User: The target is a putative pterin-4-alpha-carbinolamine dehydratase: MTTKLSESEIQSALRERSAWTVVNGKLHREYKFADFIHAFGFMTCAALSAEAMNHHPEWFNVYNRLTIDLTTHDAGGITAKDFQLAAKLDALAAG
The starting design is an 84-residue minibinder: SVAEAQEAFRSYMRRAREAYSREGRSLSAAELQAAVVDLTREFMEELRDAGVVIVGVSESAFGHRVVGGEPPLSVEFRPARDRQ

Co-folded model of the target and the binder:
């Protein structure tokens, strides 16, 4: 089972993911896309990735902006799965 | 109509799943994103033709919201209106 990461483990992992921060105990990132079409396309790919991993983001979308929070509810905090999904999302957004 | 929009969305998601299945084999993540953006353009044209706009997009498993069928993405539609 996936285990809650320590604060030092989180900070170490964040060195590789500078666009992500910790907000309210969750991994947090904001994305800005060229328009809604790009945001919607990204959300589609993100949803399919979440389904494949059986690990789901919390998000809020307004037009070309998307705010994503990642946590593992069963672990009560941030786990390696959250960073796995963050990496996938960043790769999708890098296009 | 909303019914037409829902059918277009199901077709869109089927094609998006097909593209996703190729990621890591014949498509990079960037190529997948580009392919899905092209599908999204076609989908938005279909919504326009159906007289419908999108008012909300959520991840289907998030927050135990109502999940329509099997798509991993939940989309809320409303009729587009012109007012004078």
How does it sit?

Reply: All structures and binding outcomes here are computed estimates, and none has been measured. Two binder helices and two strands surround the target helix that runs from Phe36 to Ala52.

On the binder's first helix, Tyr12 lies against target Phe40 and hydrogen-bonds to target Thr44, while Arg17 forms a salt bridge with target Glu51. On the second, Val36 meets target Gly41, Thr44 and Cys45, and Thr40 and Met44 cover target Ile37 and Phe40. From the strands, binder Ile54, Val57 and Leu73 also reach target Phe40, and Val57 makes a backbone hydrogen bond to target Trp59. This design begins as the current lead.

User: In what direction, if any, would p.Gln33Ser with p.Glu59Gly move predicted binding?

Reply: Neither way; it stays about level. Binder position 33 trades contact with target Phe42 for a hydrogen bond to the backbone of target Leu92. Gly59 gives up the glutamate's hydrogen bond to target His56 and only grazes target Trp59. Either the old contacts matter little or the changes offset each other. The current lead stays.

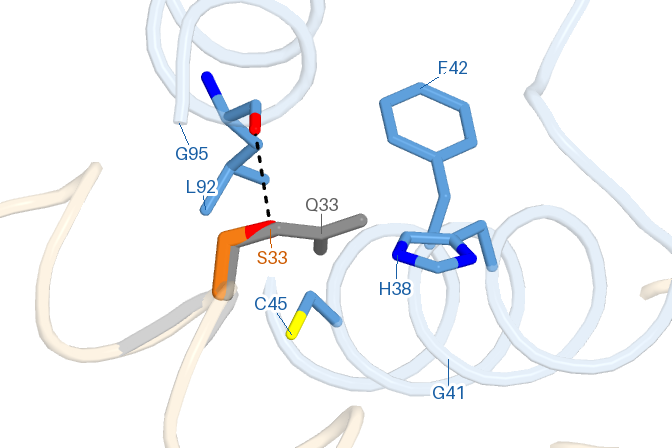
The p.Gln33Ser edit near target Phe42 and Leu92, with the old side chain gray, the new one orange and target residues blue. Each close-up shows one of several predicted models, with close polar atoms joined by dashes; a bond that most other predictions lack is treated as absent in the text.

User: Would p.Tyr12Leu, p.Thr40Leu and p.Met44Ile hurt how this binder sticks?

Reply: Yes, they are predicted to hurt badly, and the candidate has no reliable placement. All three original residues touch target Phe40, and leucine cannot make Tyr12's hydrogen bond. Reshaping so much of one patch may spoil the fit, though no edit can be singled out.

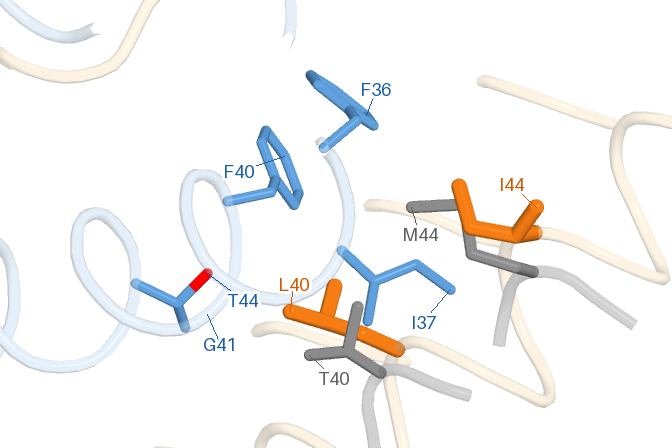
The p.Thr40Leu and p.Met44Ile edits near target Phe36, Ile37 and Phe40.

User: Do p.Arg17Leu, p.Thr40Tyr and p.Glu59Val compromise binding relative to the current lead?

Reply: Yes, severely in the prediction, again without a trustworthy pose. Leucine cannot reproduce the salt bridge to target Glu51, nor valine the hydrogen bond to target His56. Tyrosine may also be too bulky where binder Thr40 meets target Ile37 and Phe40.

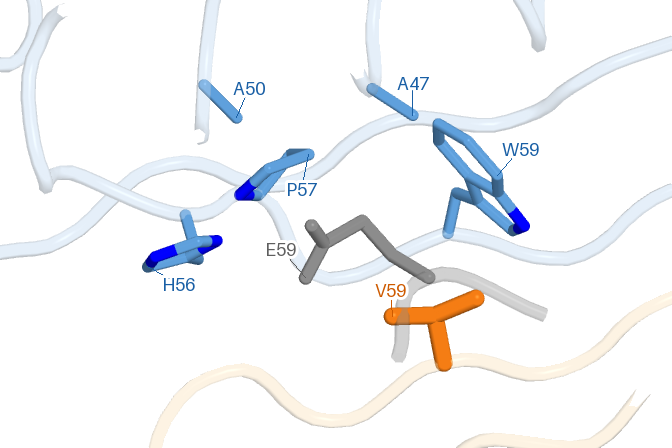
The p.Glu59Val edit, laid onto the earlier design's pose, near target His56, Pro57 and Trp59.

User: Could p.Met44Gly with p.Glu59Asn boost affinity?

Reply: No, predicted binding falls sharply. Without a side chain, binder Gly44 lets go of target Phe36, Ile37 and Phe40. Asn59 hydrogen-bonds to the backbone of target Pro57 in place of the old His56 bond. Since removing the glutamate is tolerated in an earlier candidate, the uncovered hydrophobic patch is the likelier cause.

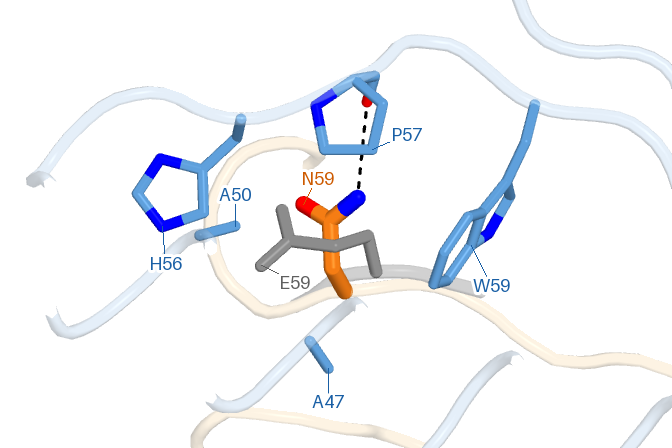
The p.Glu59Asn edit near target His56, Pro57 and Trp59.

User: Which way would p.Gln33Val, p.Glu59Pro and p.Leu73Met move binding?

Reply: Upward, the prediction says, so this candidate becomes the current lead and all three edits carry forward. Binder position 33 shifts from target Phe42 to Leu92. Pro59 rests on target Trp59, without the His56 hydrogen bond. Met73 keeps leucine's partners: target Phe40, Met43, Thr44, Ala47 and Trp59. Flexible methionine may fit that pocket more closely, and proline may steady the strand, but the contacts don't reveal which edit helps.

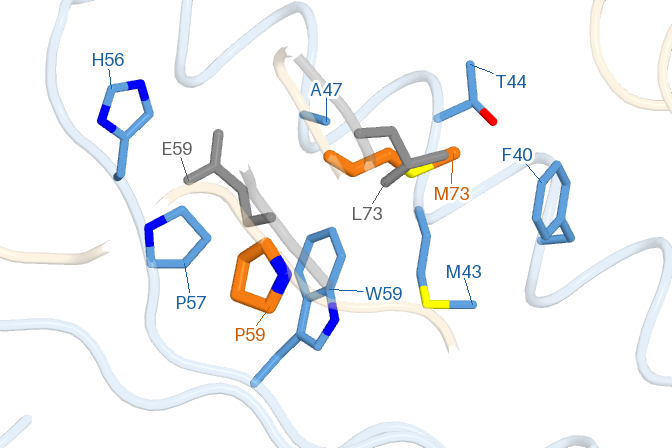
The p.Leu73Met and p.Glu59Pro edits near target Phe40, Met43, Ala47 and Trp59.

User: Would p.Ile54Gln with p.Pro72Tyr hurt binding?

Reply: Yes, a large loss is predicted. Polar Gln54 abandons target Phe36 and Phe40. Binder Pro72 sits against target Ala47 and Glu51, whereas tyrosine only brushes Glu51. Binder Val57's backbone bond and Met73's contact with target Trp59 also vanish, suggesting that the strands lose their seating.

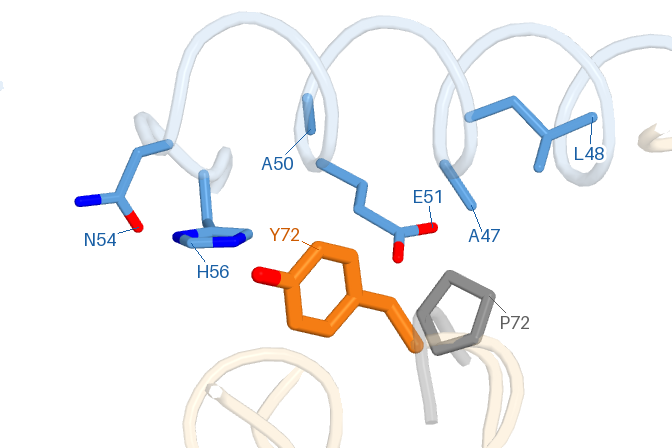
The p.Pro72Tyr edit near target Ala47, Leu48 and Glu51.

User: Do p.Ser58Leu and p.Met73Thr compromise binding?

Reply: Yes, predicted binding weakens. Binder position 58 only skims target Trp59 with either residue. Thr73, however, retains just a faint touch on target Ala47. It is probably too short and polar for the pocket that leucine and methionine both fill.

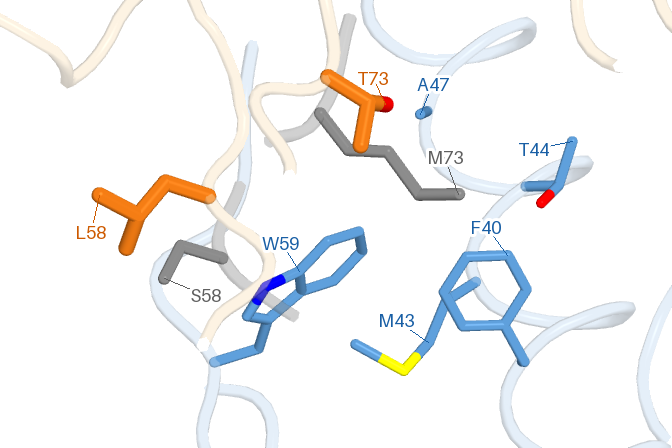
The p.Met73Thr and p.Ser58Leu edits near target Phe40, Met43, Ala47 and Trp59.

User: Could p.Thr40Glu with p.Arg65Ala boost binding?

Reply: No, they are expected to reduce it. Binder Glu40 keeps target Ile37 and Phe40 and adds a hydrogen bond to the backbone of target Gly41, but neighbouring binder Val37 and Arg41 lose their contacts. Ala65 drops the arginine's contact with target Asn54. Placing a charge against hydrophobic surface may cost more than the new bond returns.

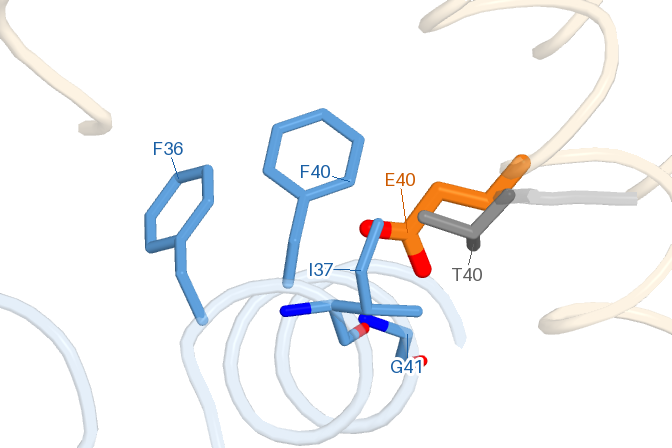
The p.Thr40Glu edit near target Ile37, Phe40 and Gly41.

User: In what direction would p.Ala16Leu, p.Pro59Tyr and p.Ser60Asn move binding?

Reply: Steeply downward in the prediction, with no dependable pose. In the current lead, Ala16 lies just off target Thr44 and Leu48, Pro59 meets target Trp59, and Ser60 grazes target His56. Every replacement is larger, so crowding is plausible but unconfirmed.

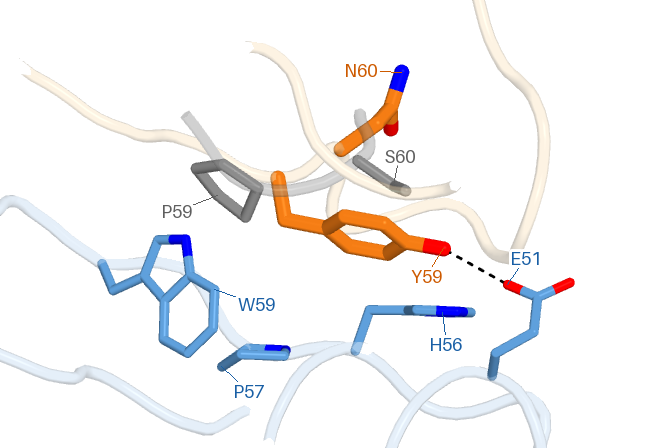
The p.Pro59Tyr and p.Ser60Asn edits near target His56, Pro57 and Trp59.

User: Would p.Tyr12Arg, p.Glu70Asn and p.Pro72Leu hurt binding?

Reply: Yes, they are predicted to hurt greatly. Arg12 loses the tyrosine's hold on target Phe40 and Thr44, although binder Phe9 now reaches Phe40. Asn70 drops a marginal contact with target Glu51, and Leu72 keeps Glu51 but loses target Ala47. Binder Val57's backbone bond disappears too, so the damage seems to spread beyond the edited sites.

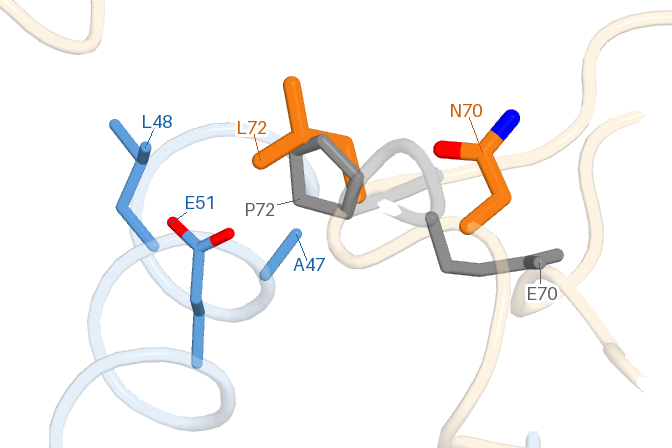
The p.Pro72Leu and p.Glu70Asn edits near target Ala47, Leu48 and Glu51.

User: Do p.Leu32Lys and p.Val36Thr compromise binding?

Reply: Yes, the computed binding is weaker. Lys32 largely withdraws from target Cys45, where the leucine rests. Thr36 keeps valine's contacts with target Gly41, Thr44 and Cys45, but swaps a methyl for a hydroxyl. Both edits add polarity to a face that probably prefers nonpolar partners.

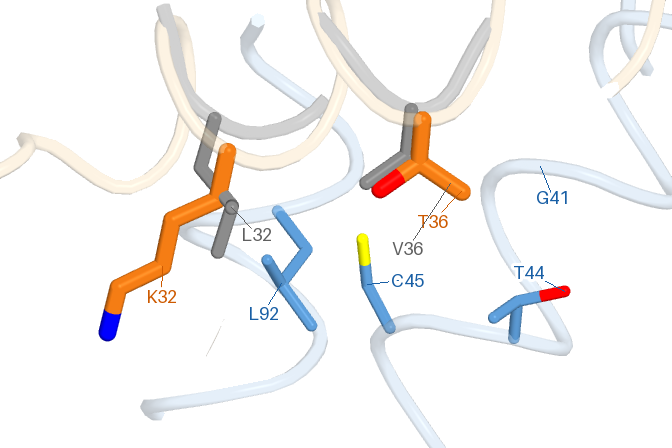
The p.Val36Thr and p.Leu32Lys edits near target Gly41, Thr44 and Cys45.

User: Could p.Tyr20His, p.Arg41Ser and p.Met73Ser boost affinity?

Reply: No, predicted affinity drops a long way. Binder His20 stays on target Leu48 and hydrogen-bonds to target Ser49, while Ser41 keeps little of the contact with target Ile37. Ser73 loses the whole methionine pocket, and binder Val57's backbone bond goes. As with threonine, a small polar residue at 73 is the main suspect.

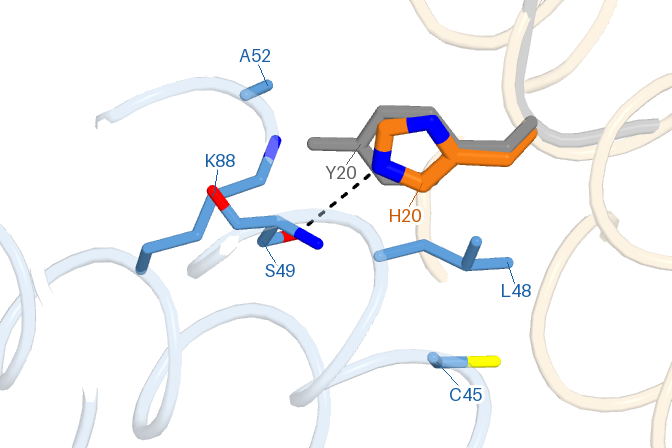
The p.Tyr20His edit near target Leu48, Ser49 and Ala52.

User: Which way would p.Val37Ile, p.Ile54Met and p.Val57Gly move binding?

Reply: Far downward, as modelled. Binder Ile37 still meets target His38, and Met54 still covers target Phe36 and Phe40. Gly57 loses target Phe40 and Met43 along with the backbone bond to target Trp59. Glycine can make that bond in principle, so valine's side chain may be what holds the strand in position.

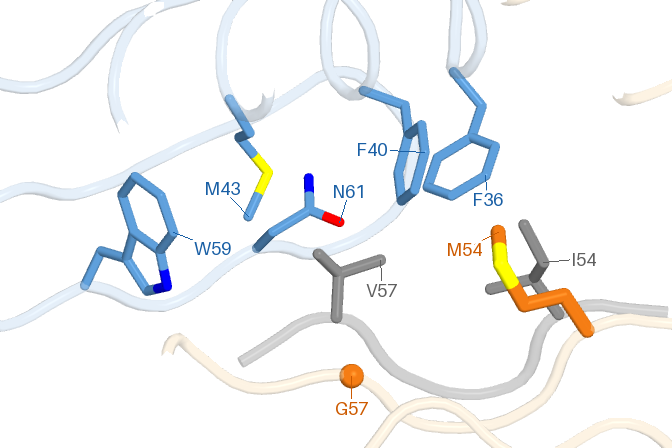
The p.Val57Gly and p.Ile54Met edits near target Phe36, Phe40, Met43 and Trp59.

User: Would p.Tyr12Trp, p.Gly63Arg and p.Arg65Tyr hurt binding?

Reply: Yes, heavily in the prediction, and the candidate's placement is uncertain. Tryptophan is wider than binder Tyr12 and lacks the hydroxyl for target Thr44. The other edits alter a binder loop beside target His73 and Asn54. Leucine, arginine and tryptophan at 12 all accompany large losses, which suggests a specific fit for tyrosine, though none is tried alone.

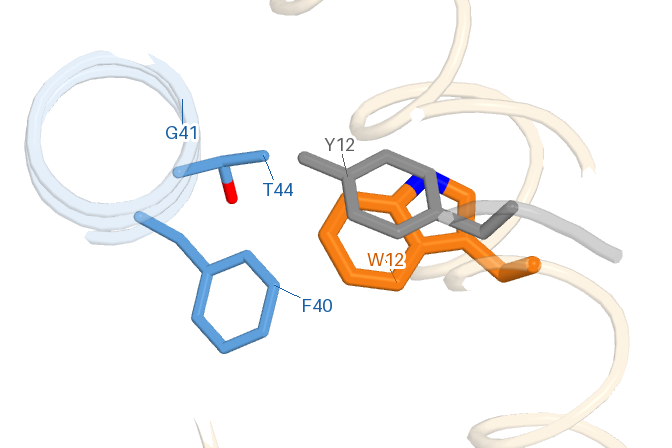
The p.Tyr12Trp edit near target Phe40, Gly41 and Thr44.

User: Do p.Met13Asp and p.Val37Phe compromise binding?

Reply: Yes, they are predicted to weaken it. Short, charged Asp13 loses methionine's contact with target Thr44. Binder Phe37 keeps target His38 and reaches target Ile37, but binder Arg41 loses Ile37, so the ring may simply displace a neighbour.

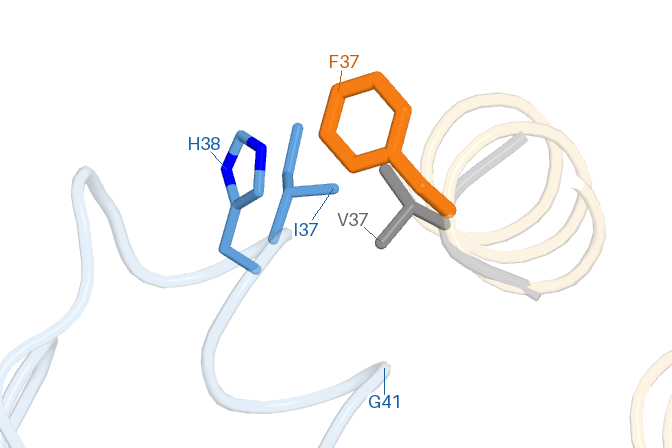
The p.Val37Phe edit near target Ile37, His38 and Gly41.

User: Could p.Phe62Arg with p.Arg65Asn boost binding?

Reply: No, predicted binding stays about level, and the current lead is kept. Arg62 gives up the ring's contact with target Glu58, while Asn65 stays against target Asn54 and adds a hydrogen bond to it. This binder loop may contribute little, or the effects may cancel.

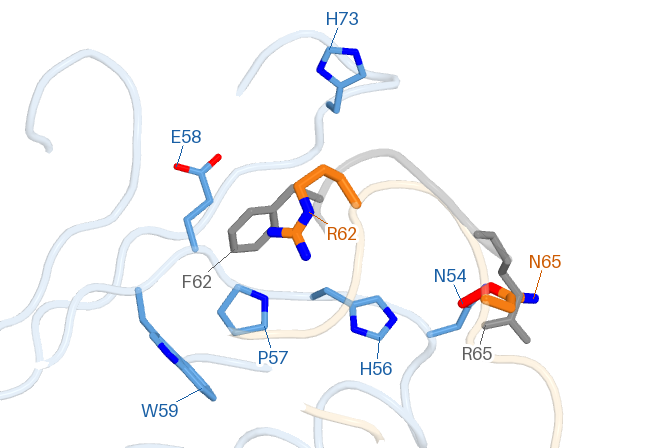
The p.Phe62Arg and p.Arg65Asn edits near target Asn54 and Glu58.

User: In what direction would p.Ala29Val with p.Met44Phe move binding?

Reply: Upward in the prediction, making this candidate the current lead, with both edits retained. Binder Val29 keeps target Leu92 but no longer meets target Ala91. Phe44 touches the same target Phe36, Ile37 and Phe40 as methionine. A broad, rigid ring could cover this aromatic patch better, consistent with the losses in candidates carrying glycine or isoleucine there. Still, the credit belongs to the pair.

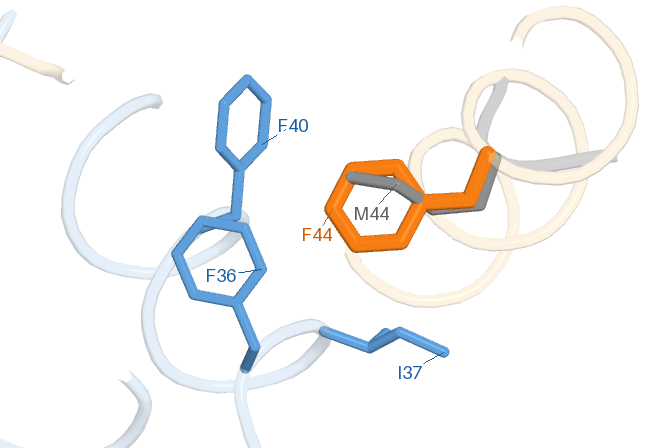
The p.Met44Phe edit near target Phe36, Ile37 and Phe40.

User: Would p.Ser60Pro with p.Phe62Glu hurt binding?

Reply: No, the prediction shows no real effect, so neither edit is kept. Pro60 settles onto target His56, which serine only grazes. Glu62 reaches target His73, whereas Phe62 has no stable partner in the current lead. Extra contacts from this loop apparently add little.

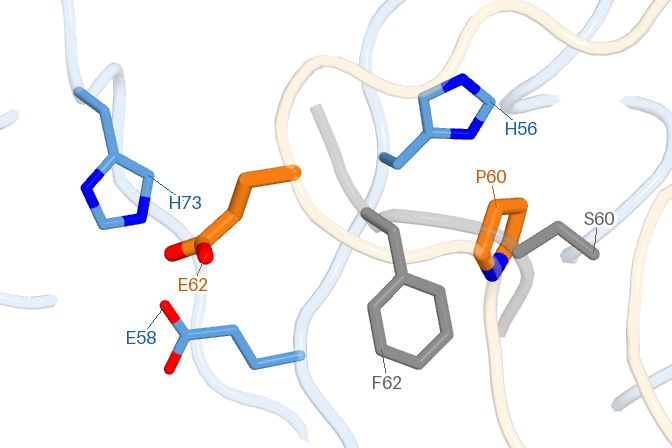
The p.Phe62Glu and p.Ser60Pro edits near target His56, Glu58 and His73, with the old binder laid onto the new pose.

User: Which design comes out best overall?

Reply: The one carrying p.Ala29Val, p.Gln33Val, p.Met44Phe, p.Glu59Pro and p.Leu73Met. It is predicted to bind far better than the start, and its interface is modelled with confidence.

Its sequence is: SVAEAQEAFRSYMRRAREAYSREGRSLSVAELVAAVVDLTREFFEELRDAGVVIVGVSPSAFGHRVVGGEPPMSVEFRPARDRQ

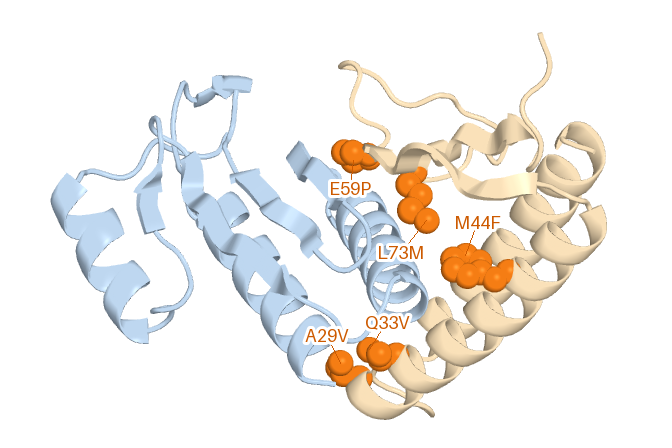
The whole final complex, with the target pale blue, the binder pale orange and side chains that differ from the start as orange spheres.

User: What does this target want from a binder?

Reply: The predictions favor close hydrophobic coverage of target Phe40 and its neighbours, though edits come in groups, so each position's role is inferred. On the binder, that means a large nonpolar residue such as phenylalanine at 44, isoleucine at 54, and methionine or leucine at 73. Val57 supplies both packing and a backbone bond to target Trp59, and Tyr12 combines a ring for target Phe40 with a hydroxyl for target Thr44.

Around that core, the predictions favor nonpolar binder residues at 32 and 36 facing target Cys45, valines at 29 and 33 facing target Leu92, compact Thr40, and prolines at 59 and 72. Binder positions 60, 62 and 65 accept some substitutions with little predicted change.

They disfavor glycine at binder 44 or 57, small polar residues at 73, bulk at 40, and added charge against the hydrophobic face. A new hydrogen bond is not expected to make up for lost nonpolar packing.